# Side-chain replacements in a minibinder against a cupin domain protein

The target is a cupin domain protein from Bacillales.

Target sequence: MSGIRRISKQKIDSVLQKNERQYLVGNLKTPQVLQHIHDENVEVGLSYYKQFTADKPHIHREVTEYQMILEGYSEILNLITNKVTKLNAGDFYIVEKETPYAQKSAANTKILFFKHPSVNDKKVIEASNELKEWLKTKI

Starting binder sequence: SEELEELKKEMDAFLDILFEALNAAQSFLENAEESGLASEKQLDKLRSDIQGFANFISAVVDAFMEIIKELEEELKKAEQ

In silico complex, binder last:
Amino acid sequence: MSGIRRISKQKIDSVLQKNERQYLVGNLKTPQVLQHIHDENVEVGLSYYKQFTADKPHIHREVTEYQMILEGYSEILNLITNKVTKLNAGDFYIVEKETPYAQKSAANTKILFFKHPSVNDKKVIEASNELKEWLKTKI
Amino acid sequence: SEELEELKKEMDAFLDILFEALNAAQSFLENAEESGLASEKQLDKLRSDIQGFANFISAVVDAFMEIIKELEEELKKAEQ
């Protein structure tokens, strides 16, 4: 068994250009083009948004997510406090468990994400008309 | 070279088609999971089959990268 395993930048970039989300580490049931490192406890991956993208608002009951903006610009709205946080390349941030939030990203935004524990606990939140307008407003 | 750049465009277009097909298959899987009509055994079979297609796409990406690398090396030799 090898103690050191590598996924090449060239392979990652080639696949990520075609799919906006690729896992580097995890235990995913969903079929994956990129052969990721198997781990039952954590998920690590990359998102690349070629176009302005707004994610469906959601909450994780058990999962904590850490993110770093590698390229571009993103905004995250805490649905409890209604505070928008502006995230520039190089910024590192946490979304703690039980935090309902919405996020949108400018075109050409790349984000490294880490999730722990690895459970499927995402619950989508129905957006109010005001939230839908925020999500539609390009950045 | 103009010919190499055209080949890269054709390879990119082919990969677009493959990824679009994979995305459709993954959407079908998601709908089947949400429907409750499929057993877990049936879902596992579907996941395995779609993973086989994803593995094919991965191999095509590898092959295209190798072809481009080899052609670029040959062009460098011809220019020297």

All structures and effects are computed, from comparisons of predicted complexes, rather than measured.

## 1. M65N and K69N

Binder M65 rests against target Q10 and K11, while binder K69 has no steady partner. The pair of replacements is a predicted improvement on the starting design and is carried forward. N65 still touches target Q10 and hydrogen-bonds to target S14, and N69 hydrogen-bonds to Q10. Short amides seem to suit this polar patch, though neither can be credited alone.

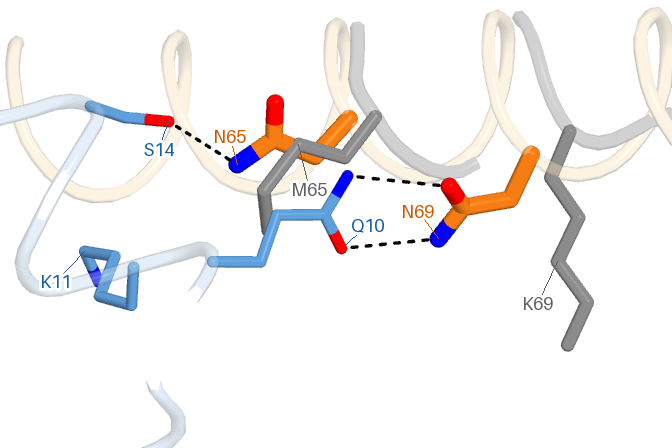
M65N and K69N beside target Q10, K11 and S14, with old side chains gray, new ones orange and target residues blue. The close-ups each come from a single predicted structure, whose polar contacts are dashed; the discussion ignores those that don't recur across predictions.

## 2. R47E, S58A, A59E and D62E

Binder R47 touches target K29, and binder A59 has no steady contact. Binder S58 hydrogen-bonds to target K11 and the V33 backbone, and binder D62 forms a salt bridge with K11. Relative to the best design so far, this variant is likely very detrimental to binding. It cannot be placed reliably on the target, so the cause is unresolved.

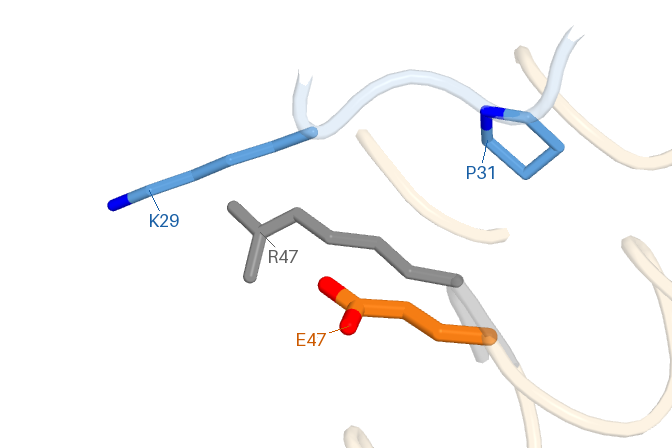
R47E with target K29 and P31.

## 3. L22R, L29F, Q51E and N69P

Binder L22 grazes target V33, and binder L29 and Q51 lie against target P31. Q51 also hydrogen-bonds to the target Q32 backbone, and N69 to target Q10. These replacements sharply lower predicted affinity. R22 bonds to the P31 backbone, but F29 and P69 lose contact and E51 loses the Q32 bond. Proline may also distort the second helix.

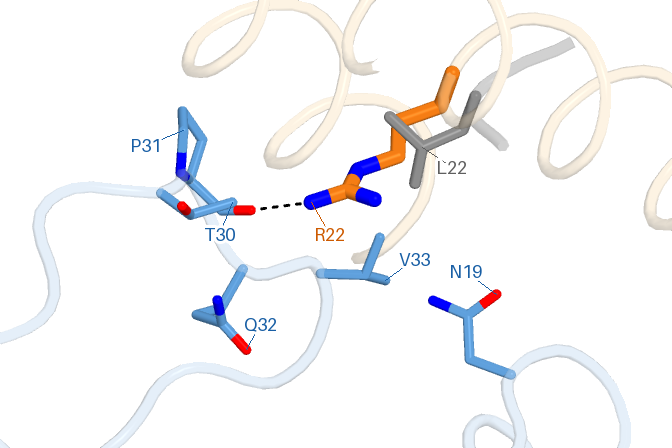
L22R with target N19 and T30 to V33.

## 4. R47M

Binder R47 lies alongside target K29. Modelling suggests that methionine here greatly loosens binding. No dependable arrangement of the complex emerges. Arginine appears important, although its contact with K29 does not explain so large an effect.

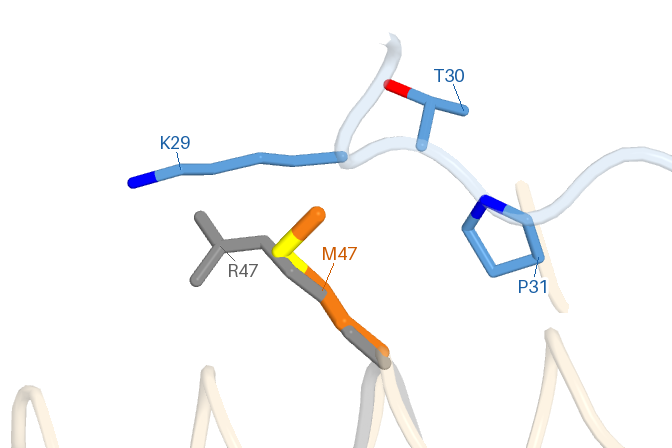
R47M, laid onto the earlier design's pose, with target K29, T30 and P31.

## 5. Q51T

Binder Q51 covers target P31 and bonds to the target Q32 backbone. Threonine gives a large predicted regression from the best design so far. T51 only brushes P31, the bond disappears, and binder L29 and R47 lose their contacts. Threonine is probably too short to reach the loop backbone.

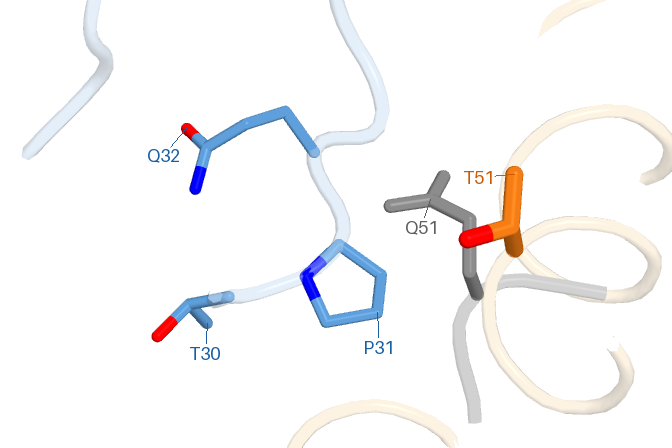
Q51T with target T30, P31 and Q32.

## 6. Q51M and N65Y

Binder Q51 engages target P31 and Q32, and binder N65 engages target Q10 and S14. The pair is expected to be strongly detrimental to binding. M51 still meets P31 and Y65 leans on Q10 and S14, but both hydrogen bonds are gone. Packing alone may be a poor substitute for them.

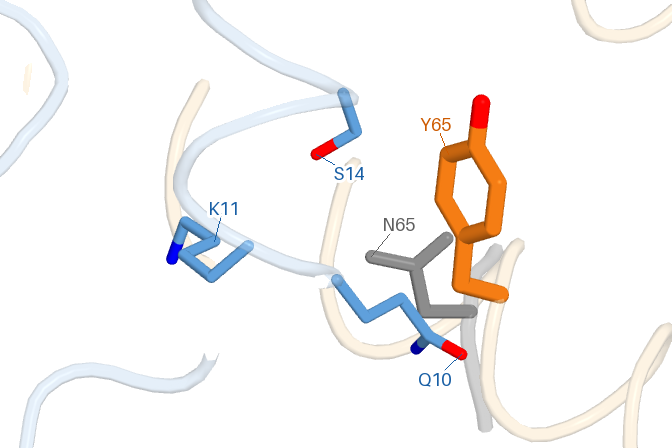
N65Y with target Q10, K11 and S14.

## 7. F19L and Q51E

Binder F19 sits among target V15, K18, N19 and V33, while binder Q51 holds target P31 and Q32. The replacements lower computed affinity substantially. The binder's position becomes uncertain. Leucine may fill too little space, and glutamate lacks glutamine's hydrogen-bond donor, but these effects cannot be separated.

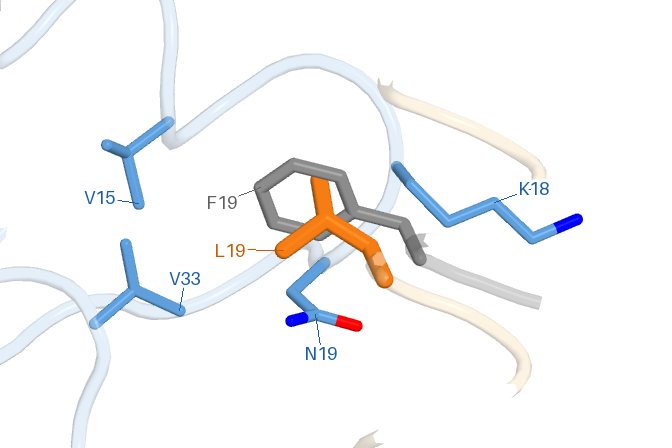
F19L with target V15, K18, N19 and V33.

## 8. D12E and D16S

Binder D12 and D16 both form salt bridges with target K18. The modelled complex suggests that this variant loosens binding. E12 preserves its interactions, whereas S16 offers only a neutral hydrogen bond. Reduced charge pairing around the lysine is a plausible cause.

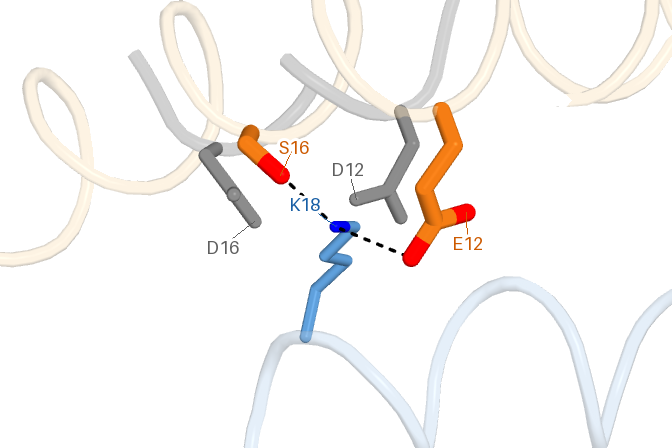
D12E and D16S with target K18.

## 9. Q26L

Binder Q26 hydrogen-bonds to the backbone of target P31. Leucine is a predicted improvement on the best design so far and is retained. L26 gives up the bond and settles against the proline. Burying this nonpolar ring is probably worth more than a hydrogen bond that competes with water.

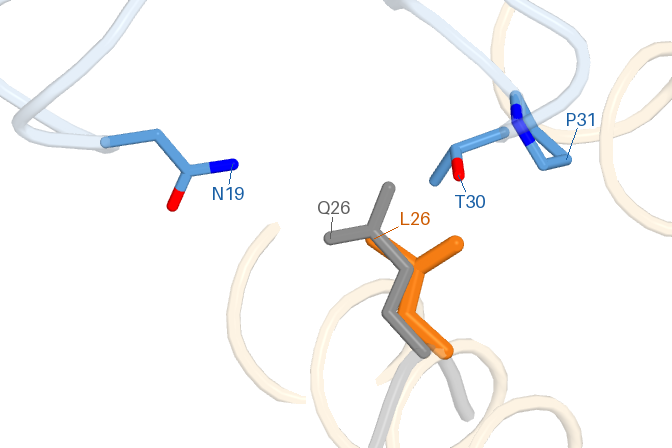
Q26L with target N19, T30 and P31.

## 10. L15K and F19I

Binder L15 lightly touches target K18, and binder F19 spans target V15, K18, N19 and V33. The pair is likely to be highly detrimental to binding. K15 skims target S14, I19 keeps only K18, and binder N23 loses its bond to target N19. Isoleucine apparently lacks the ring's reach, and K15 may repel K18.

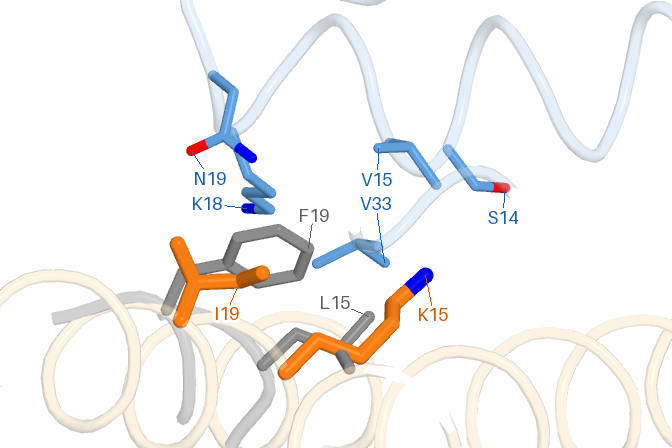
F19I and L15K with target S14, V15, K18, N19 and V33.

## 11. K9R

Binder K9, in the first helix, has no lasting target contact. Arginine leaves predicted affinity about the same and is not carried forward. R9 also finds no partner, as befits a charge-preserving replacement outside the interface.

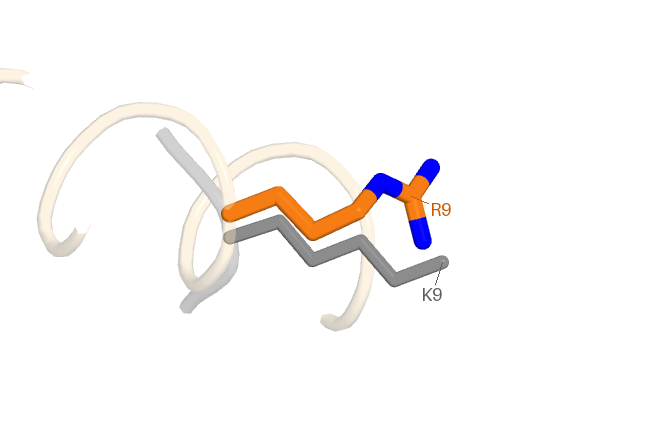
K9R, with no target residue close enough to draw.

## 12. D12S and N65E

Binder D12 forms a salt bridge with target K18, and binder N65 engages target Q10 and S14. The modelled complex points to looser binding. E65 keeps both contacts, while S12 hydrogen-bonds to K18 without a salt bridge, and binder D62 packs less against target K11. The missing charge at position 12 may contribute.

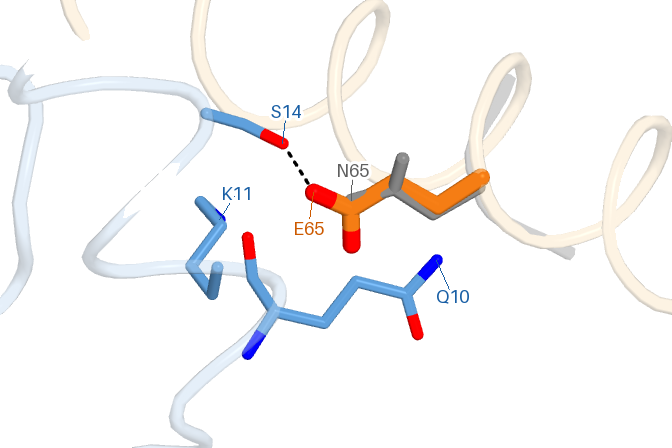
N65E with target Q10, K11 and S14.

## 13. F19Y, E40R, D62P and N65Q

Binder F19 contacts target V15, K18, N19 and V33. Binder E40 and D62 pair with target K29 and K11, respectively, and N65 meets target Q10 and S14. The variant is a large predicted regression. Y19 loses V15, and the other three positions disengage. Charge reversal near K29 and a proline within the helix are both plausible causes.

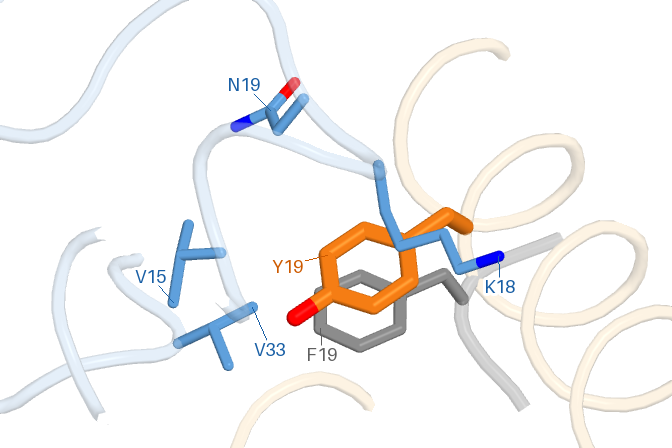
F19Y with target V15, K18, N19 and V33.

## 14. L15N, F19E, L26R and A54L

Binder L15 brushes target K18, beside the patch that F19 covers. Binder L26 and A54 rest on target P31 and V33, respectively. These replacements are expected to harm binding severely. No reliable complex is obtained, possibly because three nonpolar side chains turn polar while L54 crowds V33.

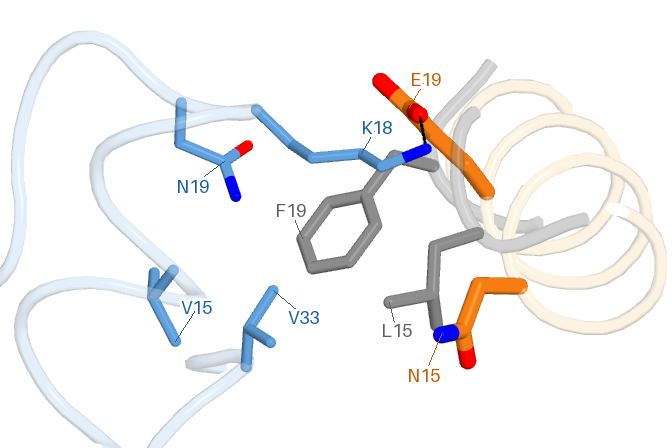
F19E and L15N with target V15, K18, N19 and V33.

## 15. E10A, L22F, A24E and S48N

Of these binder residues, only L22 reaches the target, grazing V33. The variant raises predicted affinity, and all four replacements are carried forward. F22 lies against both target P31 and V33, while the others still make no steady contact. Fuller coverage of the loop is the likely reason, although this variant does not isolate it.

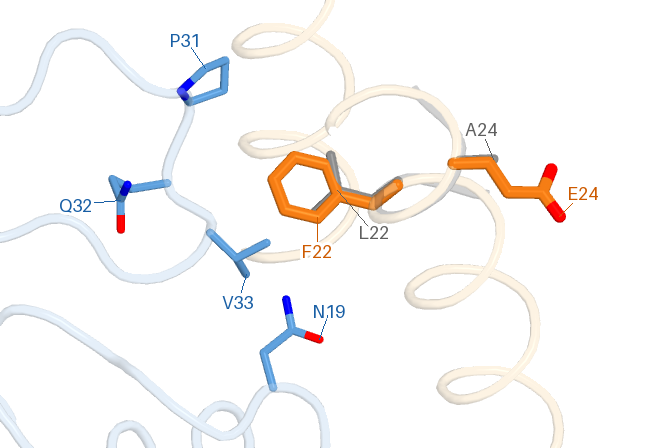
L22F and A24E with target N19, P31, Q32 and V33.

## 16. F22E

Binder F22 bridges target P31 and V33. The modelled complex suggests that glutamate loosens binding relative to the best design so far. E22 makes only glancing contact with either residue, supporting the inference that this nonpolar surface prefers a large hydrophobic partner.

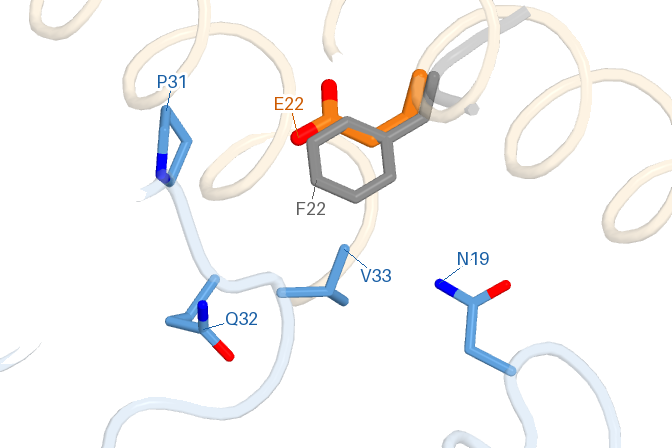
F22E with target N19, P31, Q32 and V33.

## 17. D16F, F19Y, S58Q and N69L

Binder D16 pairs with target K18, and F19 fills the patch around target V15. Binder S58 and N69 hydrogen-bond to target K11 and Q10, respectively. The prediction is a large regression. The salt bridge and both bonds vanish, and Y19 again misses V15. New contacts elsewhere, including binder E34 with target K56, apparently cannot compensate.

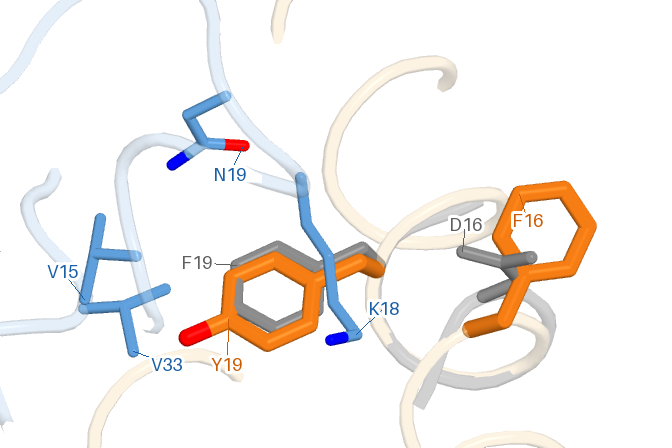
F19Y and D16F with target V15, K18, N19 and V33.

## 18. D12E, F22L, L26R and N65D

Binder F22 covers target P31 and V33, and binder L26 also meets P31. D12 pairs with target K18, and N65 engages target Q10 and S14. The combination is predicted to be very detrimental to binding. E12 and D65 keep their contacts, but L22 only skims V33, and R26 shifts to target T30 and the P31 backbone. Losing nonpolar cover over P31 probably contributes.

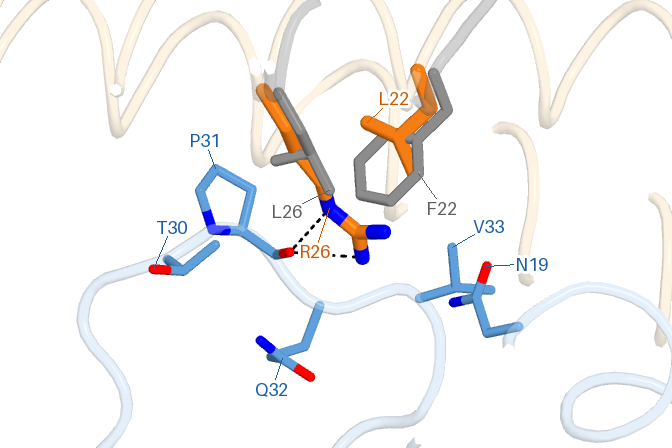
L26R and F22L with target N19 and T30 to V33.

## 19. V61D and D62Y

Binder V61 and D62 both press against target K11, with D62 adding a salt bridge. The pair lowers computed affinity sharply. Neither new residue holds a contact, and binder S58 loses its bond to K11. Moving the acid one position seems to dismantle the fit around this lysine.

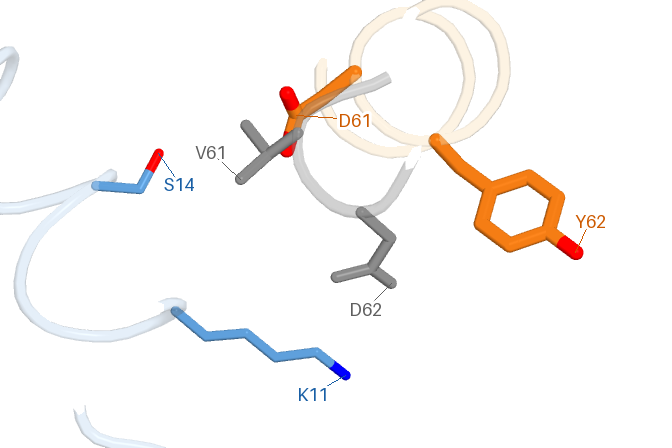
V61D and D62Y with target K11 and S14.

## Final design and target preferences

Variant 15 is the best design overall, carrying E10A, L22F, A24E, Q26L, S48N, M65N and K69N. It is predicted to bind far better than the starting design, with a confidently modelled interface.

Final binder sequence: SEELEELKKAMDAFLDILFEAFNEALSFLENAEESGLASEKQLDKLRNDIQGFANFISAVVDAFNEIINELEEELKKAEQ

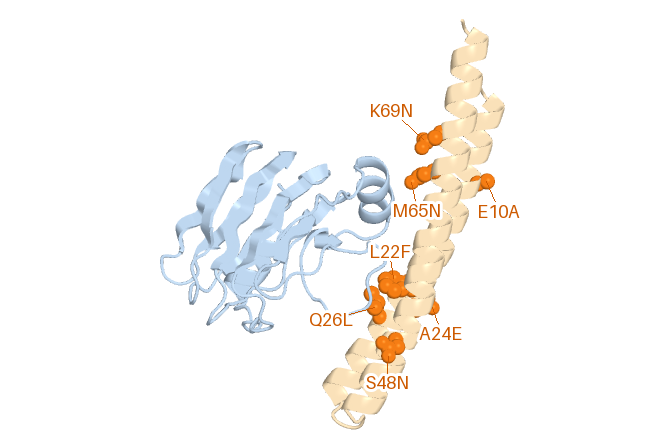
The final complex, with the target pale blue, the binder pale orange and side chains that differ from the start as orange spheres.

The predictions favor hydrophobic cover over target P31 and V33, supplied by binder F22 and L26 alongside L29, I50, A54 and I57. Phenylalanine is preferred at binder position 19, where it links that loop to target V15 and K18. Binder Q51, which bonds to the target Q32 backbone, and binder R47 are both worth keeping, since a single replacement of either brings a large predicted loss.

Around this core, the predictions favor acids facing the target's lysines: binder D12 and D16 at K18, E40 at K29, and D62 at K11, supported by binder S58 and V61. Asparagines at binder positions 65 and 69 suit target S14 and Q10. These preferences come from combined replacements, so individual contributions are less certain.

The predictions disfavor smaller or more polar residues at binder positions 19 and 22, loss of the acids opposite lysines, and proline within the second helix.